User: My target is a jacalin-type lectin domain-containing protein from Pinidae, possibly a single domain of it: MLNERLFYVSLSGMEGSSSQSRDFLITKLFGCAANGGEYFNSFITHSAEGGVVPRPEIKAYAALKNRPACEYHNYKPLGVSFCFENSILKAAHVYNGTHGFSVYKGDLPLGLRLNMKGQDIVRILGEPDDKMGGGRGGPISLAYKDKGMQINFIGSNWEDRDNEVDSITIHEPVET

My starting design is a 71-residue minibinder: QELTEEEIEDKFMSLQIEYFAQQGNPPFPSFLEFLLKNWKEYKKKNPGSKMTLEEFFDLFIADYFKPPKKQ

Predicted starting complex, target first:
């Protein structure tokens, strides 16, 4: 077996604590329990930027034929909503100041920013796995399942390079 | 008995979650808001209608997913 970093992983609190290098990455939340784990609670506290941690609005949806019961925990002042299925975090929705949410200010995967336009999104993420919407003048969405991303736009025009992001849904990548 | 606005939103959200789960996609908030706006307009124009929320959703989603216009 090649050289391993097992020694380096041995214990928490060992090392390089002089400058806390802990990243609060929304993608590290998947699998967290709904009652909150240490990392989830730290993420929420960090997102509040020293302010009072808001109480989420909780919306519960009963199981249906094709999906389990789920809960949405809506942290509107933080611009983020978390979807829990079977009390396990499965997805996060971050908002660009839409639907009663504040603008999410935390980091996003792949260098994405909420103020990007449709052209920028496609340049970074490439061809989507699925294109949704546009009918009846309704909003459009691009799904990048292999990256765990869905980009939800405000506008309905597939040719609008300046279409603005409404929200981004982040979930575990689906490998094929 | 007349549903509250919150109850209507919750029903449509539940329907959206199930529909998009069948596609392997998460629901999205802009669609929910668009659906609610269209339901309100429909009811305003058709106050005597007996259409259920489920019936409206099924008809609406079919039109929403029309193929994109020629590129």
């Amino acid at each position: 077996m090649l050289n391993e970093r097992l020694f380096y992983v041995s214990l928490s609190g060992m090392e390089g604590s002089s400058s806390q290098s802990r990243d609060f990455l929304i993608t590290k939340l998947f699998g967290c329990a709904a009652n909150g784990g240490e990392y989830f609670n730290s993420f929420i506290t960090h997102s509040a930027e020293g302010g009072v941690v808001p109480r989420p609005e909780i919306k519960a949806y009963a199981a249906l034929k094709n999906r389990p019961a789920c809960e949405y925990h809506n942290y509107k002042p933080l611009g983020v909503s978390f979807c829990f299925e079977n009390s396990i975090l499965k997805a996060a929705h971050v908002y660009n100041g839409t639907h009663g949410f504040s603008v999410y200010k935390g980091d996003l995967p792949l260098g994405l920013r909420l103020n990007m336009k449709g052209q920028d999104i496609v340049r970074i993420l490439g061809e989507p796995d699925d294109k949704m919407g546009g009918g009846r003048g309704g909003p459009i969405s691009l799904a990048y399942k292999d990256k765990g991303m869905q980009i939800n736009f405000i506008g309905s025009n597939w040719e609008d390079r300046d279409n603005e992001v409404d929200s981004i849904t982040i979930h575990e990548p689906v490998e094929t | 008995q007349e549903l509250t606005e919150e109850e209507i939103e919750d029903k449509f959200m539940s329907l959206q979650i199930e529909y998009f789960a069948q596609q392997g996609n998460p629901p999205f908030p802009s669609f929910l808001e668009f659906l609610l706006k269209n339901w309100k307009e429909y009811k305003k124009k058709n106050p005597g209608s007996k259409m259920t929320l489920e019936e409206f959703f099924d008809l609406f989603i079919a039109d929403y997913f029309k193929p994109p216009k020629k590129q």

How does it sit on the target?

Advisor: The structures and binding effects here are all computed predictions, not measurements. The binder's first helix pairs Glu6 and Asp10 with target Lys59 and lays Met13 and Ile17 against target Tyr61 and Tyr72. The following loop crosses the target's strands near Gln150 and Asn152. The second helix meets target Tyr95, His99 and Pro139, and the third lies along the target's glycine-rich loop around Arg136.

User: Do Glu33Leu, Phe60Leu and Phe65Gln together damage the interface?

Advisor: No, predicted binding holds about level, so the start remains the running best. Binder Leu33 still touches target His99 but cannot hydrogen-bond to it, and Leu60 keeps the contact with target Arg136. Binder Gln65 stays against target Met132 and adds a hydrogen bond to the Gly133 backbone.

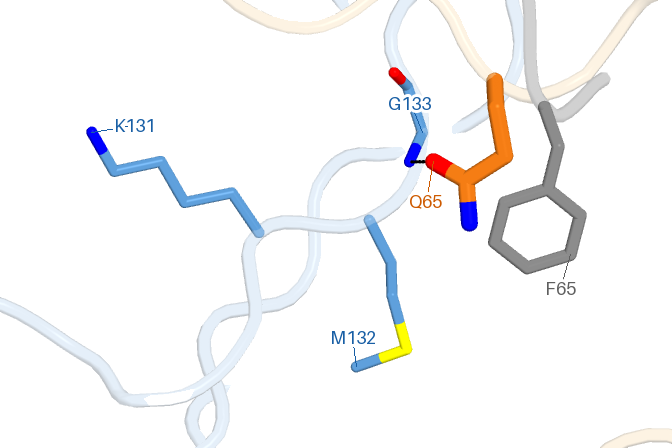
Phe65Gln near target Met132 and Gly133, with the old side chain gray, the new one orange and target residues blue. Here and below, any dashes link polar atoms that lie close in one sampled model; only those that persist from model to model count as bonds in the text.

User: Tag the candidate with Ser14Glu, Pro26Glu, Phe28Ser and Pro67Gly: better, worse or tie.

Advisor: Better, as predicted by the modelling, and it becomes the running best. Binder Glu14 trades a hydrogen bond to target Arg67 for contact with Leu64. Binder Glu26 keeps proline's contacts and also reaches target His171. The smaller Ser28 retains target Asn152 but leaves Ser141, and binder Gly67 only grazes the glycine-rich loop. New hydrogen bonds to target Lys145 and Phe153 suggest the binder settles in more closely, though no single mutation can take credit.

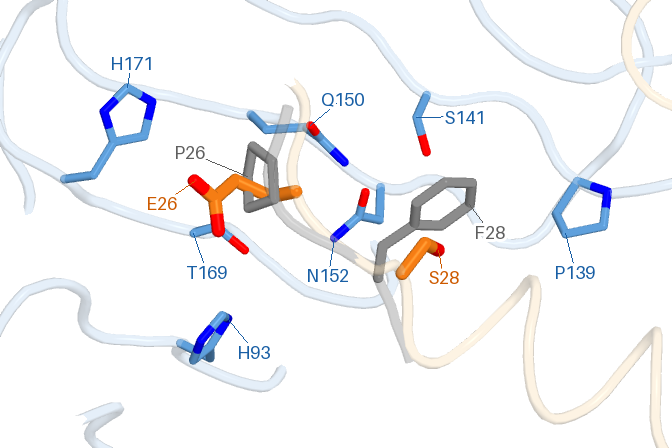
Pro26Glu and Phe28Ser near target Gln150, Asn152 and His171.

User: Do Met13Glu, Ile17Pro, Ser30Asp and Lys69Tyr undermine what the running best does well?

Advisor: Yes, they are predicted to undermine it severely. No reliable binding arrangement emerges, so explanations are inferences. Binder Met13 and Ile17 covered target tyrosines, where a charge and a helix-breaking proline probably fit poorly. Binder Asp30 would also put an acid beside target Asp166.

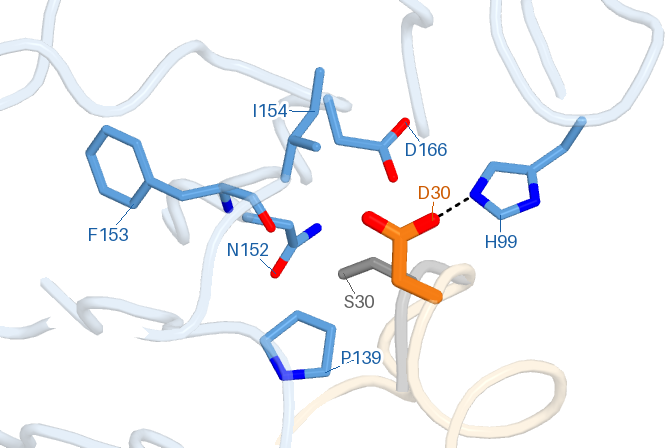
Ser30Asp with target Pro139, Phe153 and Asp166.

User: Up, down or flat: binding after Glu18Ile, Ser28Asn, Tyr64Ser and Phe65Leu?

Advisor: Down, in the prediction. Binder Ile18 loses the hydrogen bond to target Asn66, and Leu65 leaves target Met132. Binder Ser64 keeps a backbone bond but lacks the ring that covered target Gly133, Gly138 and Pro139. A new hydrogen bond from binder Asn28 to target Ser141 apparently cannot compensate.

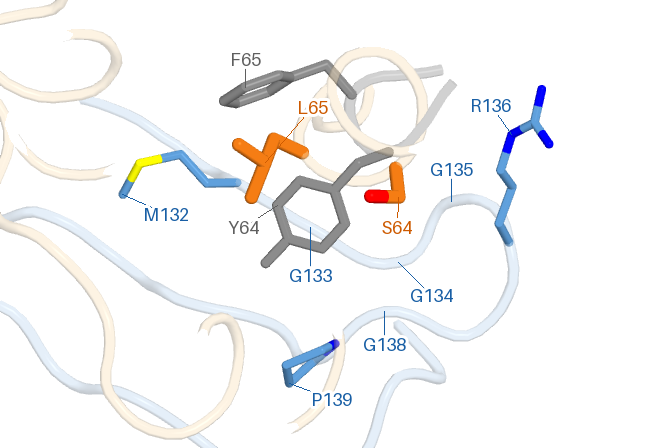
Tyr64Ser and Phe65Leu along the target stretch from Met132 to Pro139.

User: Would Asp10Asn, Ser28Gly and Glu33Met harm the interface?

Advisor: Yes, predicted binding suffers greatly. Neutral Asn10 gives up the salt bridge to target Lys59, Gly28 hardly reaches target Asn152, and Met33 loses the hydrogen bond to target His99. The earlier Leu33 candidate lost that bond and held level, which points toward the other two mutations.

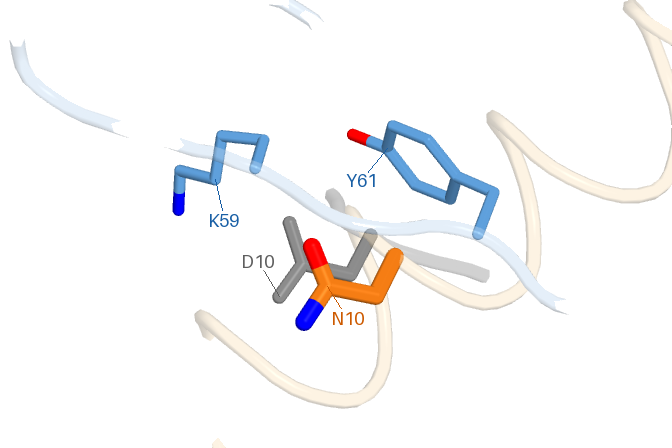
Asp10Asn beside target Lys59 and Tyr61.

User: Better, worse or tie for Glu18Thr, Asn25Leu and Glu26Tyr?

Advisor: Better by prediction, so these mutations carry forward into the running best. Binder Thr18 leaves target Leu64 and Asn66 to hydrogen-bond with Arg67, which also gains a salt bridge from binder Glu14. Leu25 sheds hydrogen bonds to target Asp130 and Lys145, resting against that lysine and Met132. Binder Tyr26 keeps its backbone bond to target Gln150 and spreads over Ala91, Thr169 and His171. Nonpolar coverage may suit these strands, though the mutations are not separated.

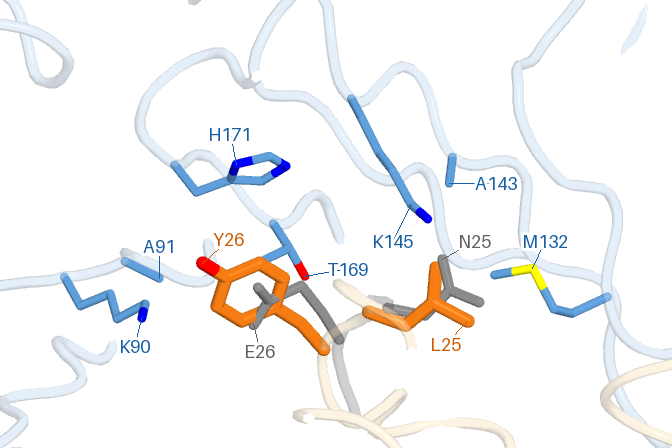
Glu26Tyr and Asn25Leu among target Ala91, Met132, Lys145 and His171.

User: Do Phe31Ser, Phe34Asn and Pro68Ile undercut the running best?

Advisor: Yes, modelled binding weakens. Binder Ser31 loses a faint contact, Asn34 keeps target Pro139 but not Gly138, and binder Ile68 moves from target Lys131 and Trp158 to Asp130 and Met132. The binder shifts and loses its salt bridges to target Lys59, perhaps because the phenylalanines help position its helices.

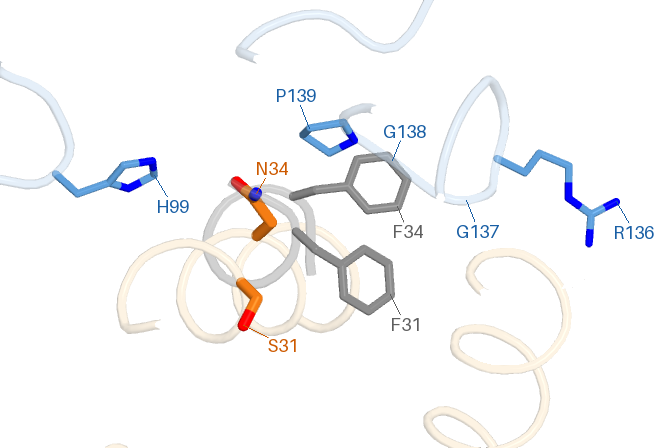
Phe34Asn and Phe31Ser near target Gly137, Gly138 and Pro139.

User: Is binding up, down or flat with Asp10Pro, Pro27Thr, Pro29His and Phe65Leu?

Advisor: Down, as computed. Binder Pro10 removes a salt bridge to target Lys59 and may distort the first helix, whose Glu6 and Glu14 lose their bridges too. Less changes elsewhere: binder Thr27 remains marginal, His29 keeps target Tyr95 and His99, and binder Leu65 settles against target Met132.

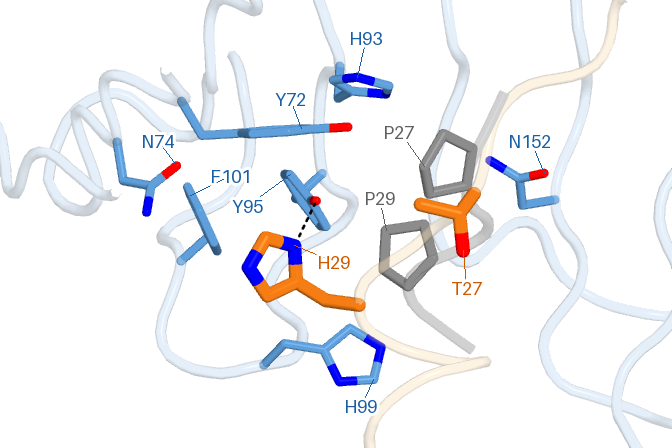
Pro29His and Pro27Thr near target Tyr72, His93, Tyr95 and His99.

User: Can you tell me whether Ile17Met, Leu25His, Ser28Lys and Pro29Tyr damage the interface?

Advisor: Yes, binding is expected to suffer. Binder Met17 keeps isoleucine's partners, while His25, Lys28 and Tyr29 add hydrogen bonds to target Asp130, Ser141 and Asn74, respectively. However, binder Glu14 loses its salt bridge and Ser30 its hydrogen bonds. The bulkier side chains may gain contacts by displacing more useful ones.

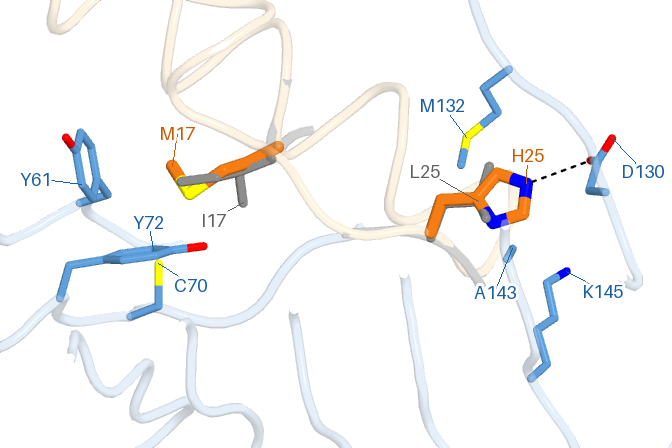
Ile17Met and Leu25His with target Tyr61, Tyr72, Asp130 and Met132.

User: How would you tag Glu6Phe, Glu14Asn, Tyr64Glu and Gln71Leu: better, worse or tie?

Advisor: Worse, by a large predicted margin. Binder Phe6 and Asn14 cannot form the salt bridges to target Lys59 and Arg67. Binder Glu64 leaves target Met132 and Ser141 to bond with the glycine-rich loop's backbone, and Leu71 finds target Pro128. The binder shifts, its first helix slipping off target Tyr72.

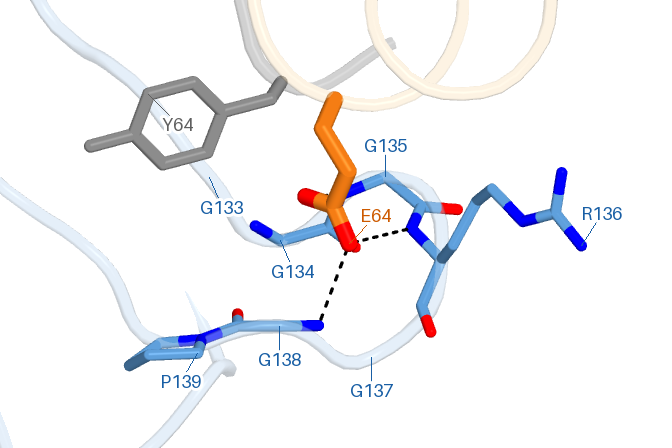
Tyr64Glu beside the target loop from Gly133 to Pro139.

User: Do Met13Tyr, Lys66Trp and Gln71Asp undermine the running best?

Advisor: Yes, the prediction puts this candidate behind. Binder Tyr13 touches the same target tyrosines as methionine, while Trp66 and Asp71 lose only glancing contacts. Binder Tyr64 drops its hydrogen bond to target Ser141, but the contacts offer no clear explanation.

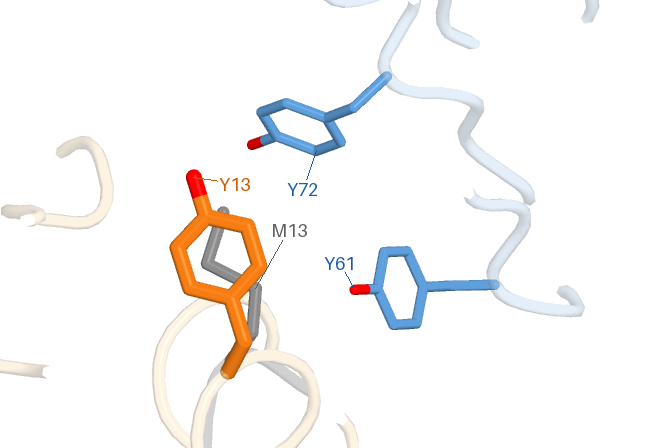
Met13Tyr against target Tyr61 and Tyr72.

User: Up, down or flat after Glu33Arg, Phe34Tyr and Phe60Leu?

Advisor: Roughly flat in the prediction, so the running best stays. Binder Arg33 touches target His99 without the hydrogen bond, while Tyr34 keeps the ring contacts and adds a bond to the backbone of target Arg136. Binder Leu60 loses only a faint contact.

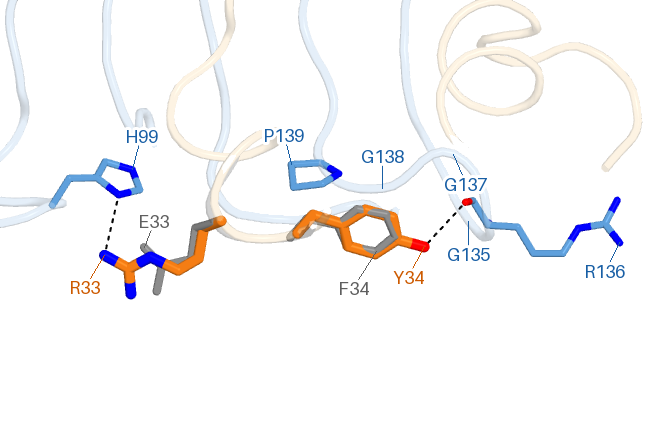
Phe34Tyr and Glu33Arg near target His99, Arg136 and Pro139.

User: Is the interface damaged by Glu14Gln, Leu25Arg, Phe34Asn and Gly67Ser?

Advisor: Yes, predicted binding falls sharply. Binder Gln14 reduces the salt bridge with target Arg67 to a hydrogen bond. Binder Arg25 pairs with target Asp130 but sits near Lys145, which probably repels it. Binder Asn34 again loses target Gly138, and binder Ser67 stays peripheral.

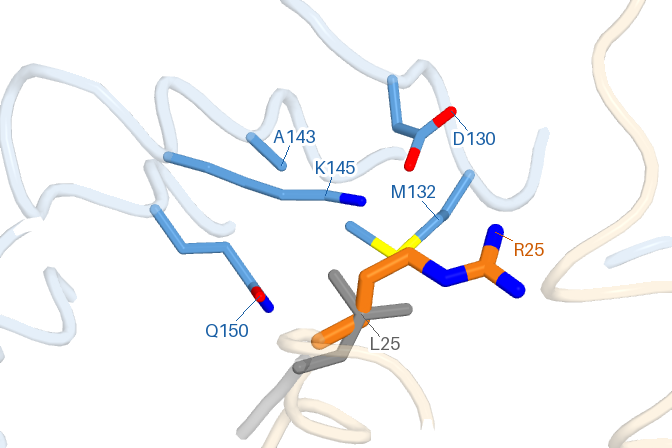
Leu25Arg among target Asp130, Met132 and Lys145.

User: Tag Glu6Lys, Phe31Val, Phe34Leu and Asp63Glu as better, worse or tie.

Advisor: Much worse, as modelled. Binder Lys6 reverses the charge that paired with target Lys59. Binder Leu34 only brushes target Gly138 and Pro139, where a flat ring probably fits better. Binder Val31 remains marginal, and Glu63 stays on target Arg136.

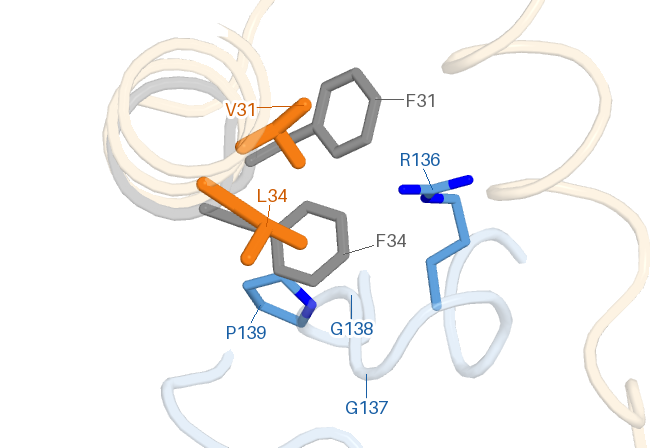
Phe34Leu and Phe31Val beside target Gly137, Gly138 and Pro139.

User: Would Glu6Gly, Tyr26Arg and Lys66Ile erode the strengths of the running best?

Advisor: Yes, they are predicted to set it back. Binder Arg26 gains a salt bridge to target Glu85 but leaves His171, and binder Ile66 reaches target Gly134 and Gly135. Binder Gly6 loses the bridge to target Lys59 and may loosen its helix.

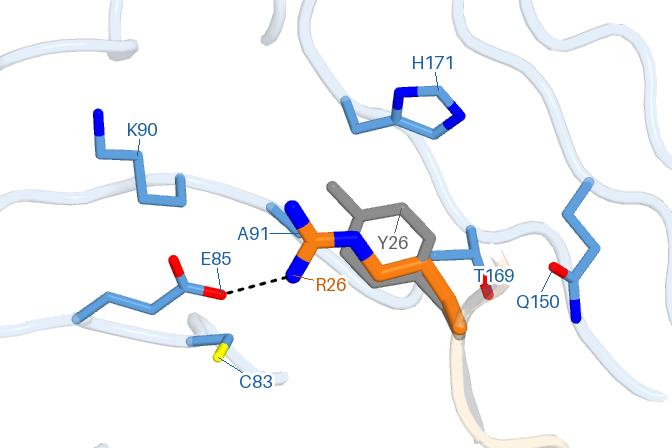
Tyr26Arg near target Glu85, Ala91 and His171.

User: Does binding go up, down or stay flat with Gln22Lys, Phe34Tyr, Asp63His and Gln71Met?

Advisor: Down, by prediction. Binder Tyr34 again bonds to the backbone of target Arg136, while binder Lys22 and Met71 make no lasting contact. His63 largely lets go of target Arg136. Since Tyr34 also appears in a tied candidate, removing the acid beside that arginine is a plausible cause.

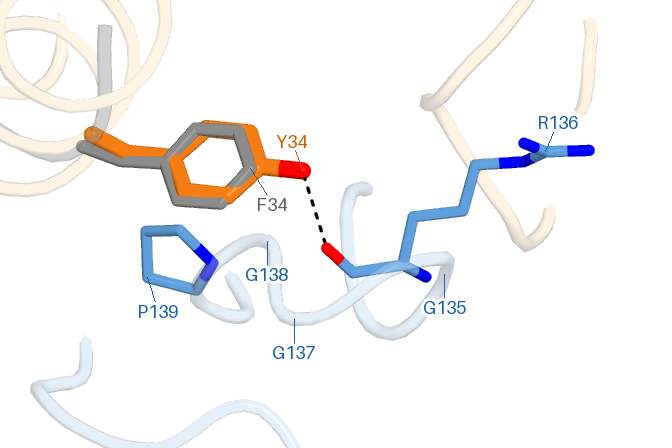
Phe34Tyr along target Arg136, Gly137, Gly138 and Pro139.

User: Do Ile17Asp, Ser30Val and Asp63Lys hurt the interface?

Advisor: Yes, computed binding suffers badly, and the binder shifts. Its Asp17 gains a salt bridge to target Arg67 but abandons the packing against Tyr61, Cys70 and Tyr72. Binder Val30 loses the hydrogen bonds to target Phe153 and Asp166. Binder Lys63 makes a backbone bond to target Arg136 but brings a like charge.

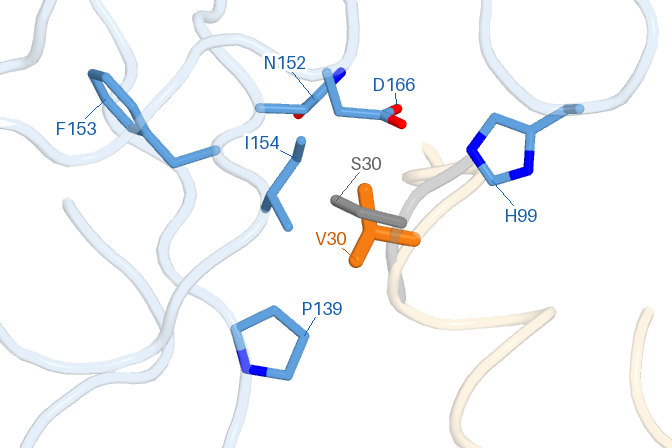
Ser30Val near target Pro139, Phe153 and Asp166.

User: Better, worse or tie with Gly24Ala, Pro29Ile, Glu33Asp and Tyr64Ile?

Advisor: Far worse in the prediction, with no dependable placement from which to read new contacts. Binder Gly24 and Pro29 may shape the turn into the second helix, and Asp33 has less reach toward target His99. Binder Ile64 lacks the ring and hydroxyl of the tyrosine that met target Met132 and Ser141.

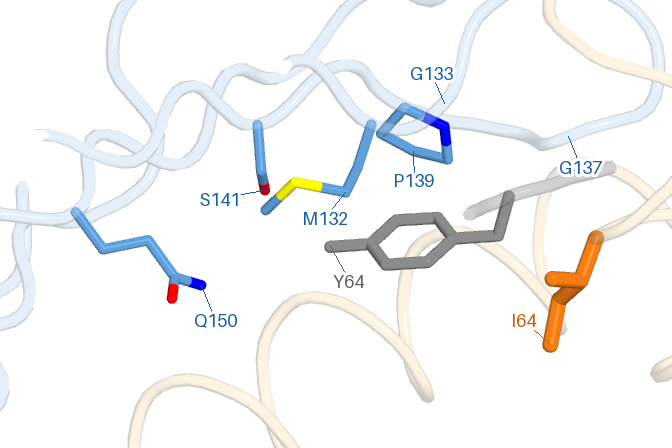
Tyr64Ile, laid onto the earlier design's pose, near target Met132, Gly133 and Ser141.

User: Which design comes out best overall?

Advisor: The one carrying Ser14Glu, Glu18Thr, Asn25Leu, Pro26Tyr, Phe28Ser and Pro67Gly. It is predicted to bind far better than the start, with a confidently modelled interface.

Its sequence is: QELTEEEIEDKFMELQITYFAQQGLYPSPSFLEFLLKNWKEYKKKNPGSKMTLEEFFDLFIADYFKGPKKQ

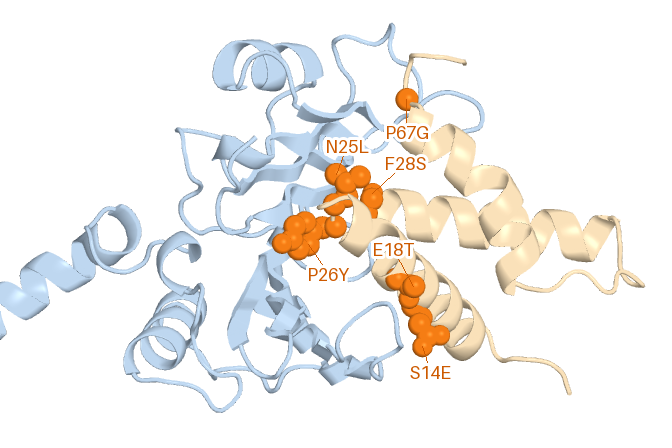
The final complex, with the target pale blue, the binder pale orange and side chains that differ from the start as orange spheres.

User: What does this target want from a binder?

Advisor: The mutations come in groups, so individual preferences are inferred. On the first helix, the predictions favor acids at binder positions 6, 10 and 14, facing target Lys59 and Arg67, with Thr18 also bonding to that arginine. Nonpolar side chains at 13 and 17 cover target Tyr61 and Tyr72.

Across the target's strands, they favor binder Leu25, Tyr26 and small, polar Ser28, followed by Pro29 and a hydrogen-bonding Ser30. Near the glycine-rich loop, they favor aromatic rings at binder positions 34 and 64 and an acid at 63. Binder positions 33 and 60 appear more tolerant.

The predictions disfavor candidates that put proline in the first helix, strip its acids, charge its nonpolar patch, remove those rings or place like charges beside target Lys145 or Asp166. Extra hydrogen bonds elsewhere are not expected to make up for such losses.